# Designing a nanobody against a BrnT family toxin

The target is a BrnT family toxin, part of a bacterial toxin–antitoxin system. Its binding site combines a strand rich in nonpolar side chains with an acidic helix and tail.

Target sequence: MDAKLSWNETKRQINLQKHGLDFASAGVVLDSRYRLDIPVVRGAELRTMSMSYAMGFLAVLTVVHTARDASIRIISFRRASREEREAYLVWIENECDEP

Starting nanobody: AVQLQASGGGFVQPGGSLRLSCAASGFTFRYAVMGWFRQAPGKEREFVSAIYVINDITYYADSVKGRFTISRDNSKNTVYLQMNSLRAEDTATYYCARDKSGSLLDIDAMQRYAVWGQGTQVTVSS

Folding the sequences together gives this model.
Amino acid sequence: MDAKLSWNETKRQINLQKHGLDFASAGVVLDSRYRLDIPVVRGAELRTMSMSYAMGFLAVLTVVHTARDASIRIISFRRASREEREAYLVWIENECDEP
Amino acid sequence: AVQLQASGGGFVQPGGSLRLSCAASGFTFRYAVMGWFRQAPGKEREFVSAIYVINDITYYADSVKGRFTISRDNSKNTVYLQMNSLRAEDTATYYCARDKSGSLLDIDAMQRYAVWGQGTQVTVSS
Repeated sequence: MDAKLSWNETKRQINLQKHGLDFASAGVVLDSRYRLDIPVVRGAELRTMSMSYAMGFLAVLTVVHTARDASIRIISFRRASREEREAYLVWIENECDEP
Repeated sequence: AVQLQASGGGFVQPGGSLRLSCAASGFTFRYAVMGWFRQAPGKEREFVSAIYVINDITYYADSVKGRFTISRDNSKNTVYLQMNSLRAEDTATYYCARDKSGSLLDIDAMQRYAVWGQGTQVTVSS
């Protein structure tokens, strides 16, 4: 992990209660060799949605994050929605099928 | 097979407008990242614009910001480049391409695009 992770601690606890996933473990997605990034906008803020399959979870996981100086600010960490998982699987198929 | 067909080029006077089209087939267009590049004679191919089809987030080279608009029509699997206020320096062969990288970094790097359409010629002359 080249960049430091940061977060709001109250949001970390809420995310852990709601989704069962700890922001501290977001590296399983962020360090993945097969990570898909999609830009997303919330109001005037540009955020990144990163997705990867995670073997230990047998699921595609999604991390929403934004840049803060020298750190990656984690906003949410959850299992991918149906649409997000579909986008990821389509992308993986194209990556594997290209010569 | 993945195919991209660029069209809509032509001859236009400075200050004029053209709309390029890139019709796509052989892949799921809704989740694609699509780009436009151009190449003038004797120059390297350069980035013009890109779009994330899934959510319409767009990128533009500084040289075309405010004059060109990239858009898409999911019902036709087509990406458009509306070119307004054309200048002689916009004269080039325009190519559309599909990104393969999945990264936000270097959206303007030619190497991240895997599939290229045939070019369409745009000529801006007085």

All structures here are computed, and every verdict on binding comes from a prediction about the interface rather than a measurement. Numbering is sequential along each chain, not by an antibody scheme. Mutations are always in the binder, and each trial modifies, and is compared with, the best design so far, called the template.

## Trial 1

How does Ile54Leu + Ile57Val + Lys100Arg fare?

It is computed to be unfavorable. In the template, Ile54 rests against target Ile38, Ile57 covers target Pro39 and Val40, and Lys100 only grazes the target helix. The variant cannot be placed reliably, so contacts cannot show which mutation is responsible.

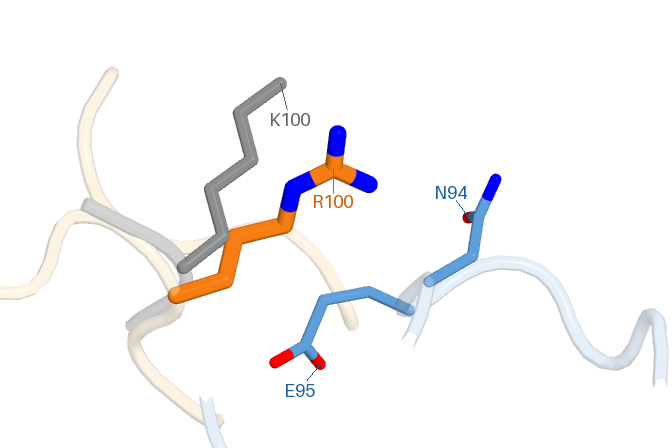
Lys100Arg is shown with target Asn94 and Glu95, the old side chain in gray, the new in orange and the target residues in blue. Here and below, any dashes link polar atoms that lie close in one sampled model; some don't hold up in repeat predictions, and the text doesn't count them.

## Trial 2

What follows from Tyr52Trp + Ile57Val + Asp99Gly?

The computed effect is strongly unfavorable. Binder Tyr52 lies against target Ile38 and Pro39, while binder Asp99 has no steady partner. A larger ring might crowd the strand, or glycine might loosen CDR3, but the new arrangement is uncertain.

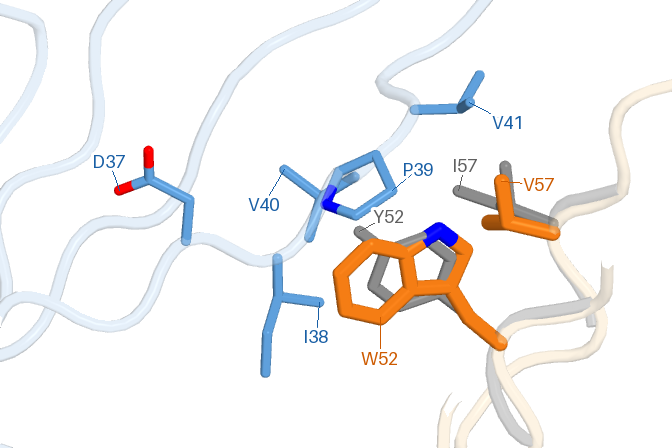
Tyr52Trp + Ile57Val is overlaid on the template's pose, with target Asp37 through Val41.

## Trial 3

What does Tyr52Met + Arg98Val + Lys100Tyr do?

This set is computed to be highly unfavorable. It removes both the binder ring lying on target Ile38 and Pro39 and the charge that pairs binder Arg98 with target Glu98. Either loss could matter, and no dependable model of the complex emerges.

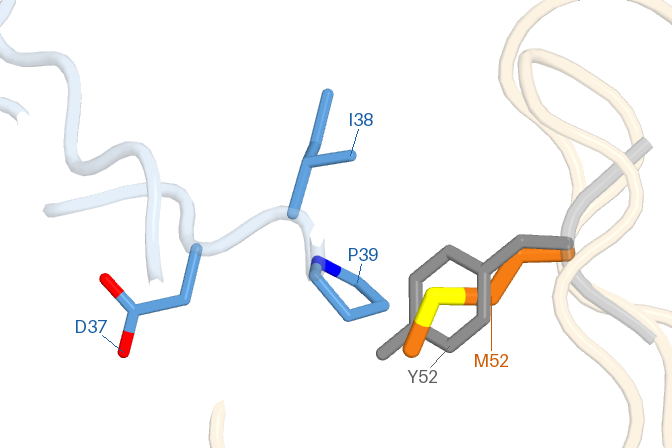
Tyr52Met is overlaid on the template's pose, with target Asp37, Ile38 and Pro39.

## Trial 4

How does Arg30Asn + Ile54Glu + Tyr59Ile compare with the template?

It is computed to be far less favorable. Asparagine cannot reproduce binder Arg30's salt bridge to target Glu83, and glutamate puts a charge where binder Ile54 meets target Ile38. Both plausibly suit this acidic, partly nonpolar site poorly, though the new contacts are unresolved.

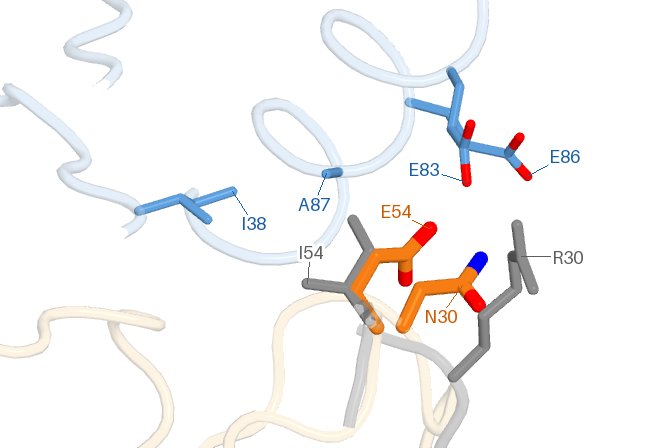
Arg30Asn + Ile54Glu is overlaid on the template's pose, with target Ile38, Glu83, Glu86 and Ala87.

## Trial 5

What is the effect of Thr28His + Lys100Ile + Gly102Met?

The prediction is unfavorable, with no clear binding geometry. In the template, Thr28 touches target Val90, and Gly102 makes a backbone-to-backbone hydrogen bond with target Asp37. Adding a side chain to that glycine may hinder the close approach.

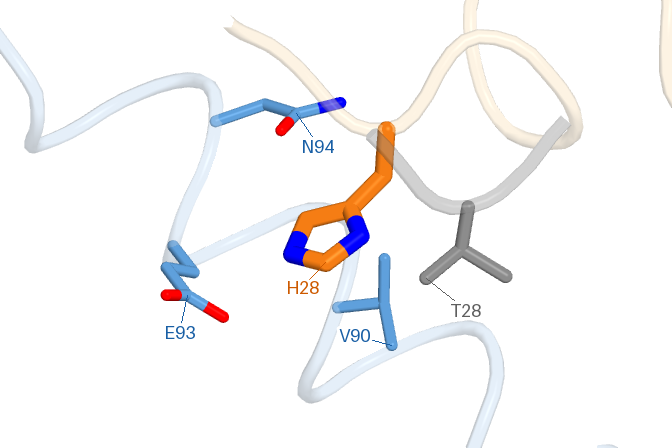
Thr28His appears with target Val90, Glu93 and Asn94.

## Trial 6

How does Ile57Val + Lys100Arg + Ile107Pro turn out?

Together they are computed to be strongly unfavorable. Valine shortens the binder side chain over target Pro39 and Val40, while proline constrains CDR3 at a position with no steady target contact. Without a trustworthy placement, the size of the loss goes unexplained.

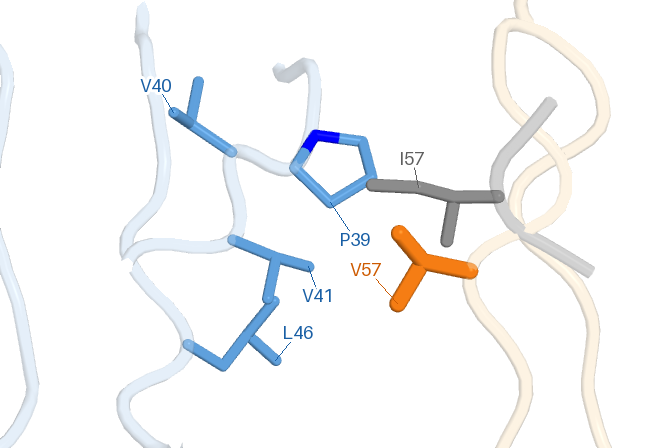
Ile57Val appears with target Pro39, Val40, Val41 and Leu46.

## Trial 7

What happens with Thr28His + Arg30Gly?

This CDR1 pair is computed to be unfavorable. The binder gives up the arginine that pairs with target Glu83, and a bulkier ring replaces the threonine on target Val90. A weaker hold on the helix is a reasonable inference, although the variant's position is uncertain.

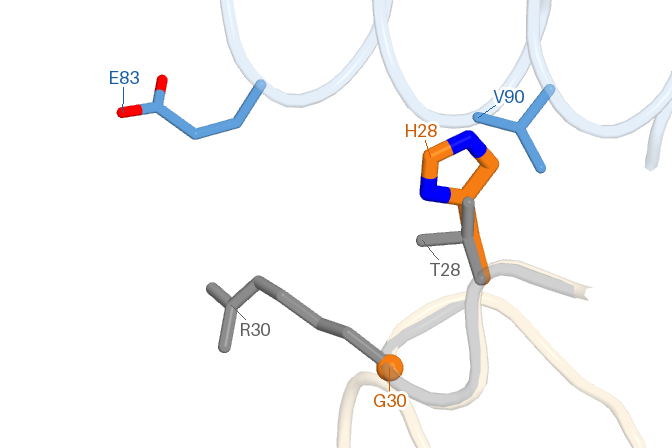
Thr28His + Arg30Gly appears with target Glu83 and Val90.

## Trial 8

What comes of Arg98Leu + Lys100Ile?

The computed result is very unfavorable. Both binder positions lose a positive charge near the target's acidic tail, ruling out their forming a salt bridge to target Glu98. Lost attraction is a likely cause, but there is no reliable structure to check.

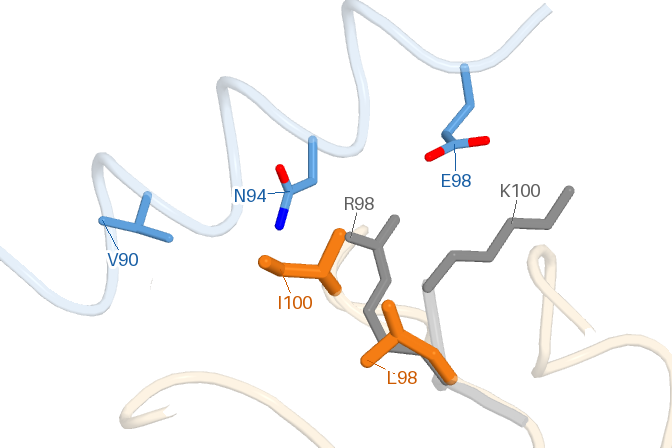
Arg98Leu + Lys100Ile is overlaid on the template's pose, with target Val90, Asn94 and Glu98.

## Trial 9

How does the design respond to Arg30Asn + Tyr59Thr + Leu104Gly?

The change is computed to be strongly unfavorable, and the binding mode is unclear. Binder Leu104 nestles among target Asp37, Ile38, Pro39 and Thr48, a space glycine cannot fill. The charge facing target Glu83 disappears too, so the blame may be shared.

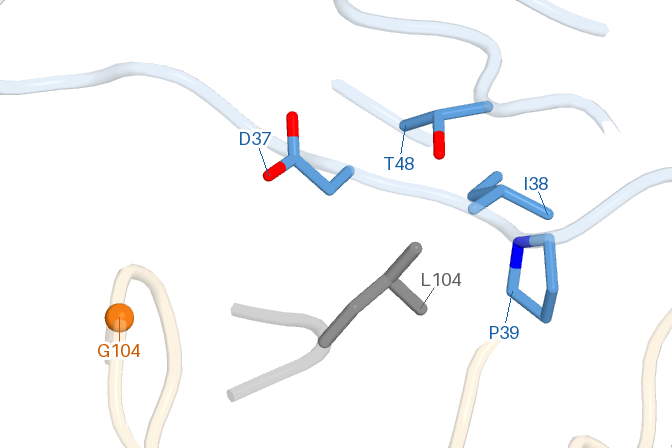
Leu104Gly is overlaid on the template's pose, with target Asp37, Ile38, Pro39 and Thr48.

## Trial 10

Where does Ile54Val + Ile57Arg + Leu104Pro lead?

It leads to a much less favorable prediction. All three original side chains make nonpolar contacts with the target strand. Shortening one, charging another and constraining the backbone at the third probably disrupts that packing, though the replacements cannot be located with confidence.

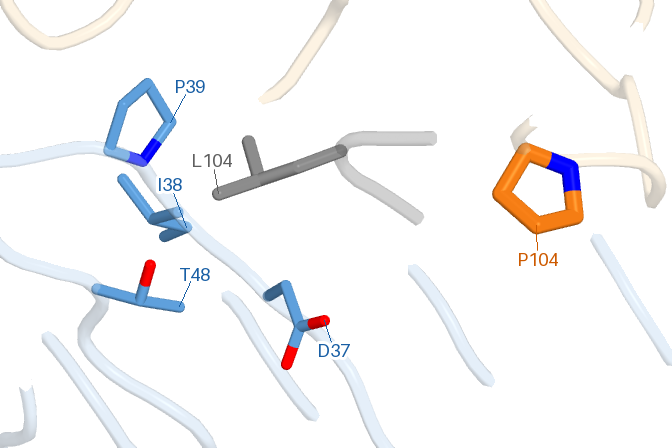
Leu104Pro is overlaid on the template's pose, with target Asp37, Ile38, Pro39 and Thr48.

## Trial 11

What is the verdict on Ile57Trp + Arg98Trp?

The pair is computed to be highly unfavorable, with no settled orientation on the target. Tryptophan may be too large for binder Ile57's place against target Pro39 and Val40, and it cannot replace binder Arg98's charge opposite target Glu98.

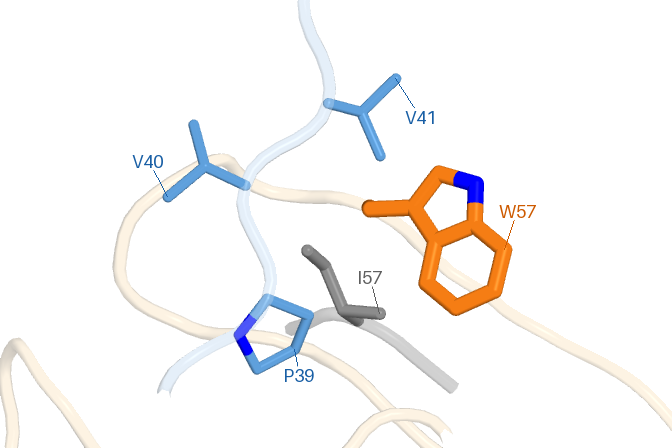
Ile57Trp appears with target Pro39, Val40 and Val41.

## Trial 12

How does Arg30Ala + Arg98Ser perform?

Its computed effect is strongly unfavorable. Small neutral residues replace the binder arginines that form salt bridges to target Glu83 and Glu98. The resulting complex is uncertain, but the outcome suggests that complementary charge matters here.

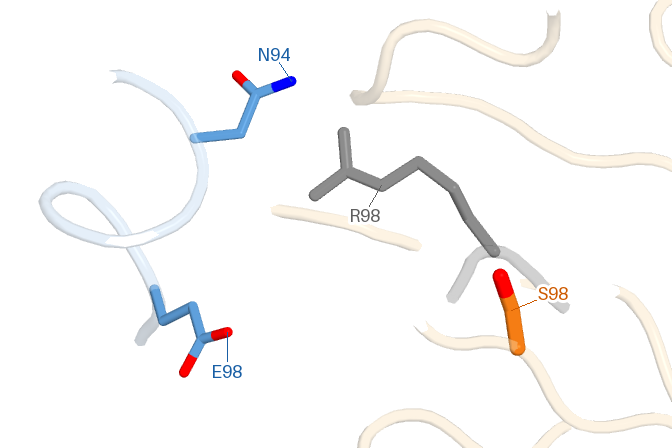
Arg98Ser appears with target Asn94 and Glu98.

## Trial 13

What results from Tyr52Met + Gly102Arg?

The prediction is far less favorable. A flexible chain replaces the binder ring on target Ile38 and Pro39, and arginine replaces the glycine bonded to target Asp37. The new contacts are unknown, but added positive charge apparently is not enough in itself.

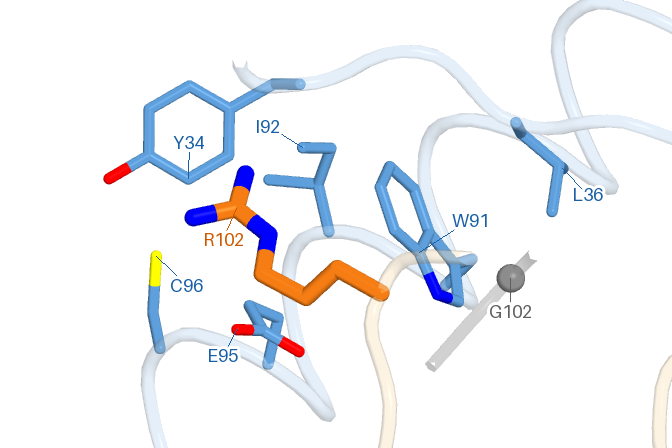
Gly102Arg is overlaid on the template's pose, with target residues including Leu36, Trp91 and Glu95.

## Trial 14

What does Tyr59Ile + Arg98Gln + Leu104Phe bring?

It is computed to be very unfavorable and yields no convincing placement. Binder Tyr59 only brushes target Pro39, so the other mutations may matter more. Glutamine lacks the charge to pair with target Glu98, and phenylalanine may fit poorly in binder Leu104's niche.

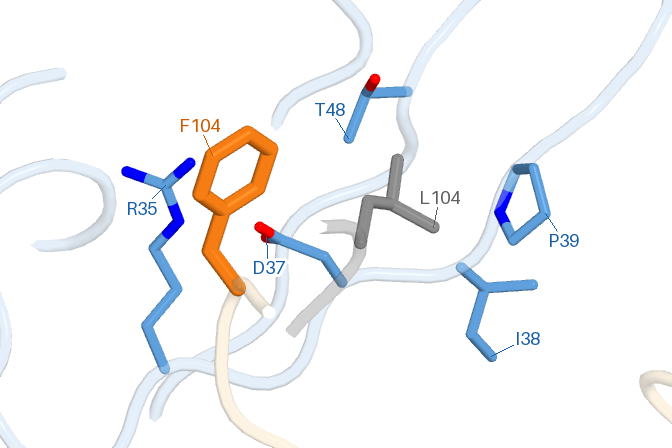
Leu104Phe is overlaid on the template's pose, with target Arg35, Asp37, Ile38, Pro39 and Thr48.

## Trial 15

How does Ala32Ser + Lys100Arg + Tyr113Asn fare?

It is computed to be strongly favorable and replaces the starting design as the template. Binder Lys100 only skimmed target Trp91 and Glu95, whereas Arg100 makes a backbone hydrogen bond with target Trp91 and both packs against and forms a salt bridge with target Glu98. Binder Ile57 also gains contact with target Val41.

Arginine's broad charged group plausibly suits the acidic tail. However, Lys100Arg also occurs in the unfavorable trials 1 and 6, so context matters. Binder positions 32 and 113 have no steady target contact before or after, yet may contribute indirectly.

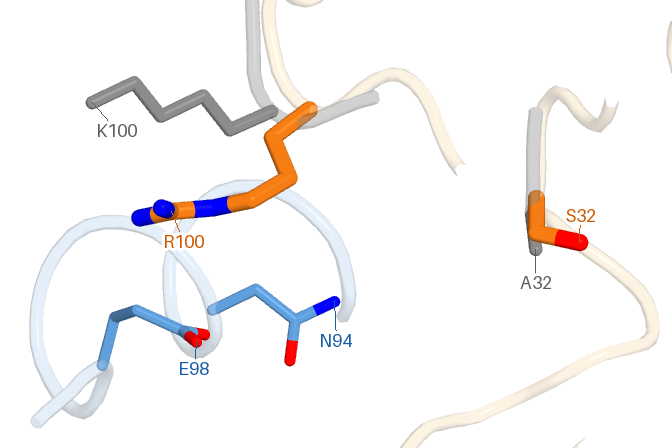
Ala32Ser + Lys100Arg appears with target Asn94 and Glu98.

## Trial 16

What happens with Ile54Leu + Ile57Val?

The pair is computed to be unfavorable, so the template stays. Binder position 54 shifts from target Ile38 to Glu83, while Val57 keeps the isoleucine's contacts with target Pro39 and Val41. The isoleucines may fill the surface better, but neither mutation is tested alone.

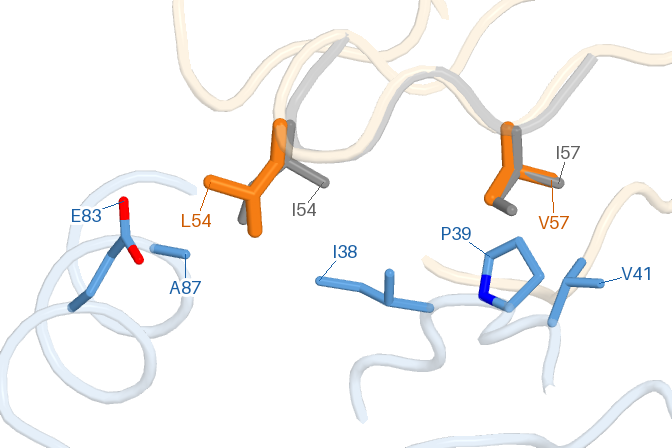
Ile54Leu + Ile57Val appears with target Ile38, Pro39, Val41, Glu83 and Ala87.

## Trial 17

What is the effect of Ile107Pro + Met110Phe?

The computed effect is favorable, and both mutations join the template. Neither position touches the target steadily before or after, so contacts do not explain the gain. They may help shape CDR3, although Ile107Pro's presence in trial 6 warns against assuming a benefit in every setting.

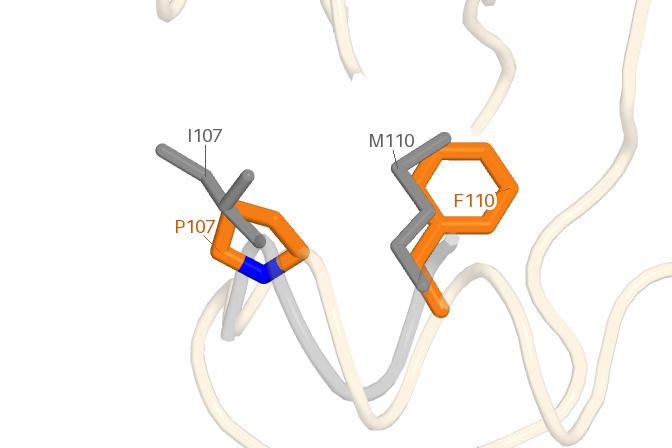
Ile107Pro + Met110Phe is shown with no target residue near enough to draw.

## The resulting design

The best design overall comes from trial 17 and carries Ala32Ser + Lys100Arg + Ile107Pro + Met110Phe + Tyr113Asn. It is computed to be far more favorable than the start, with a confidently predicted interface.

Final sequence: AVQLQASGGGFVQPGGSLRLSCAASGFTFRYSVMGWFRQAPGKEREFVSAIYVINDITYYADSVKGRFTISRDNSKNTVYLQMNSLRAEDTATYYCARDRSGSLLDPDAFQRNAVWGQGTQVTVSS

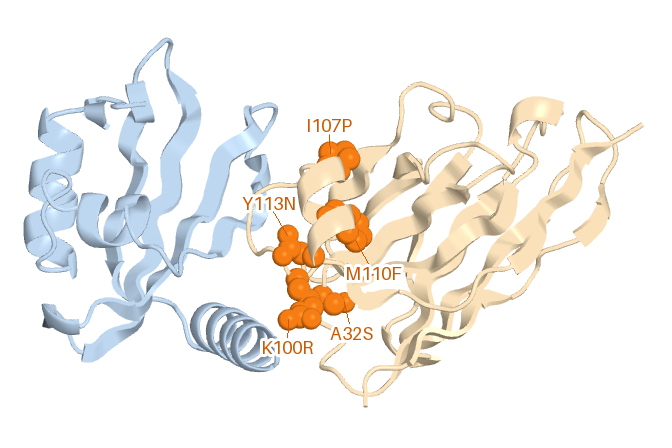
The whole final complex shows the target in pale blue and the binder in pale orange, with side chains that differ from the start as orange spheres.

## What this target wants from a binder

Along the target strand, the predictions favor closely fitted nonpolar packing: aromatic binder Tyr52 on target Ile38 and Pro39, branched binder Ile57 on target Pro39 through Val41, and aliphatic binder Leu104 between target Asp37 through Pro39 and Thr48. Binder Asn55 and Gly102 add hydrogen bonds to the target backbone.

Along the helix and tail, they favor well-placed positive charge, with binder Arg30 facing target Glu83 and binder Arg100 facing target Glu98. Binder Thr28 and Tyr31 cover target Val90, and the tyrosine also hydrogen-bonds to target Glu86. Binder Ile54 ends up against target Glu83. Binder Arg98 no longer shows its salt bridge in the final model, but every trial replacing it is strongly unfavorable.

The predictions argue against removing these arginines, resizing or charging the side chains on the strand, and adding bulk at binder Gly102. Positions outside the contact surface are also worth exploring. Because every trial combines mutations, each preference for a single residue remains an inference.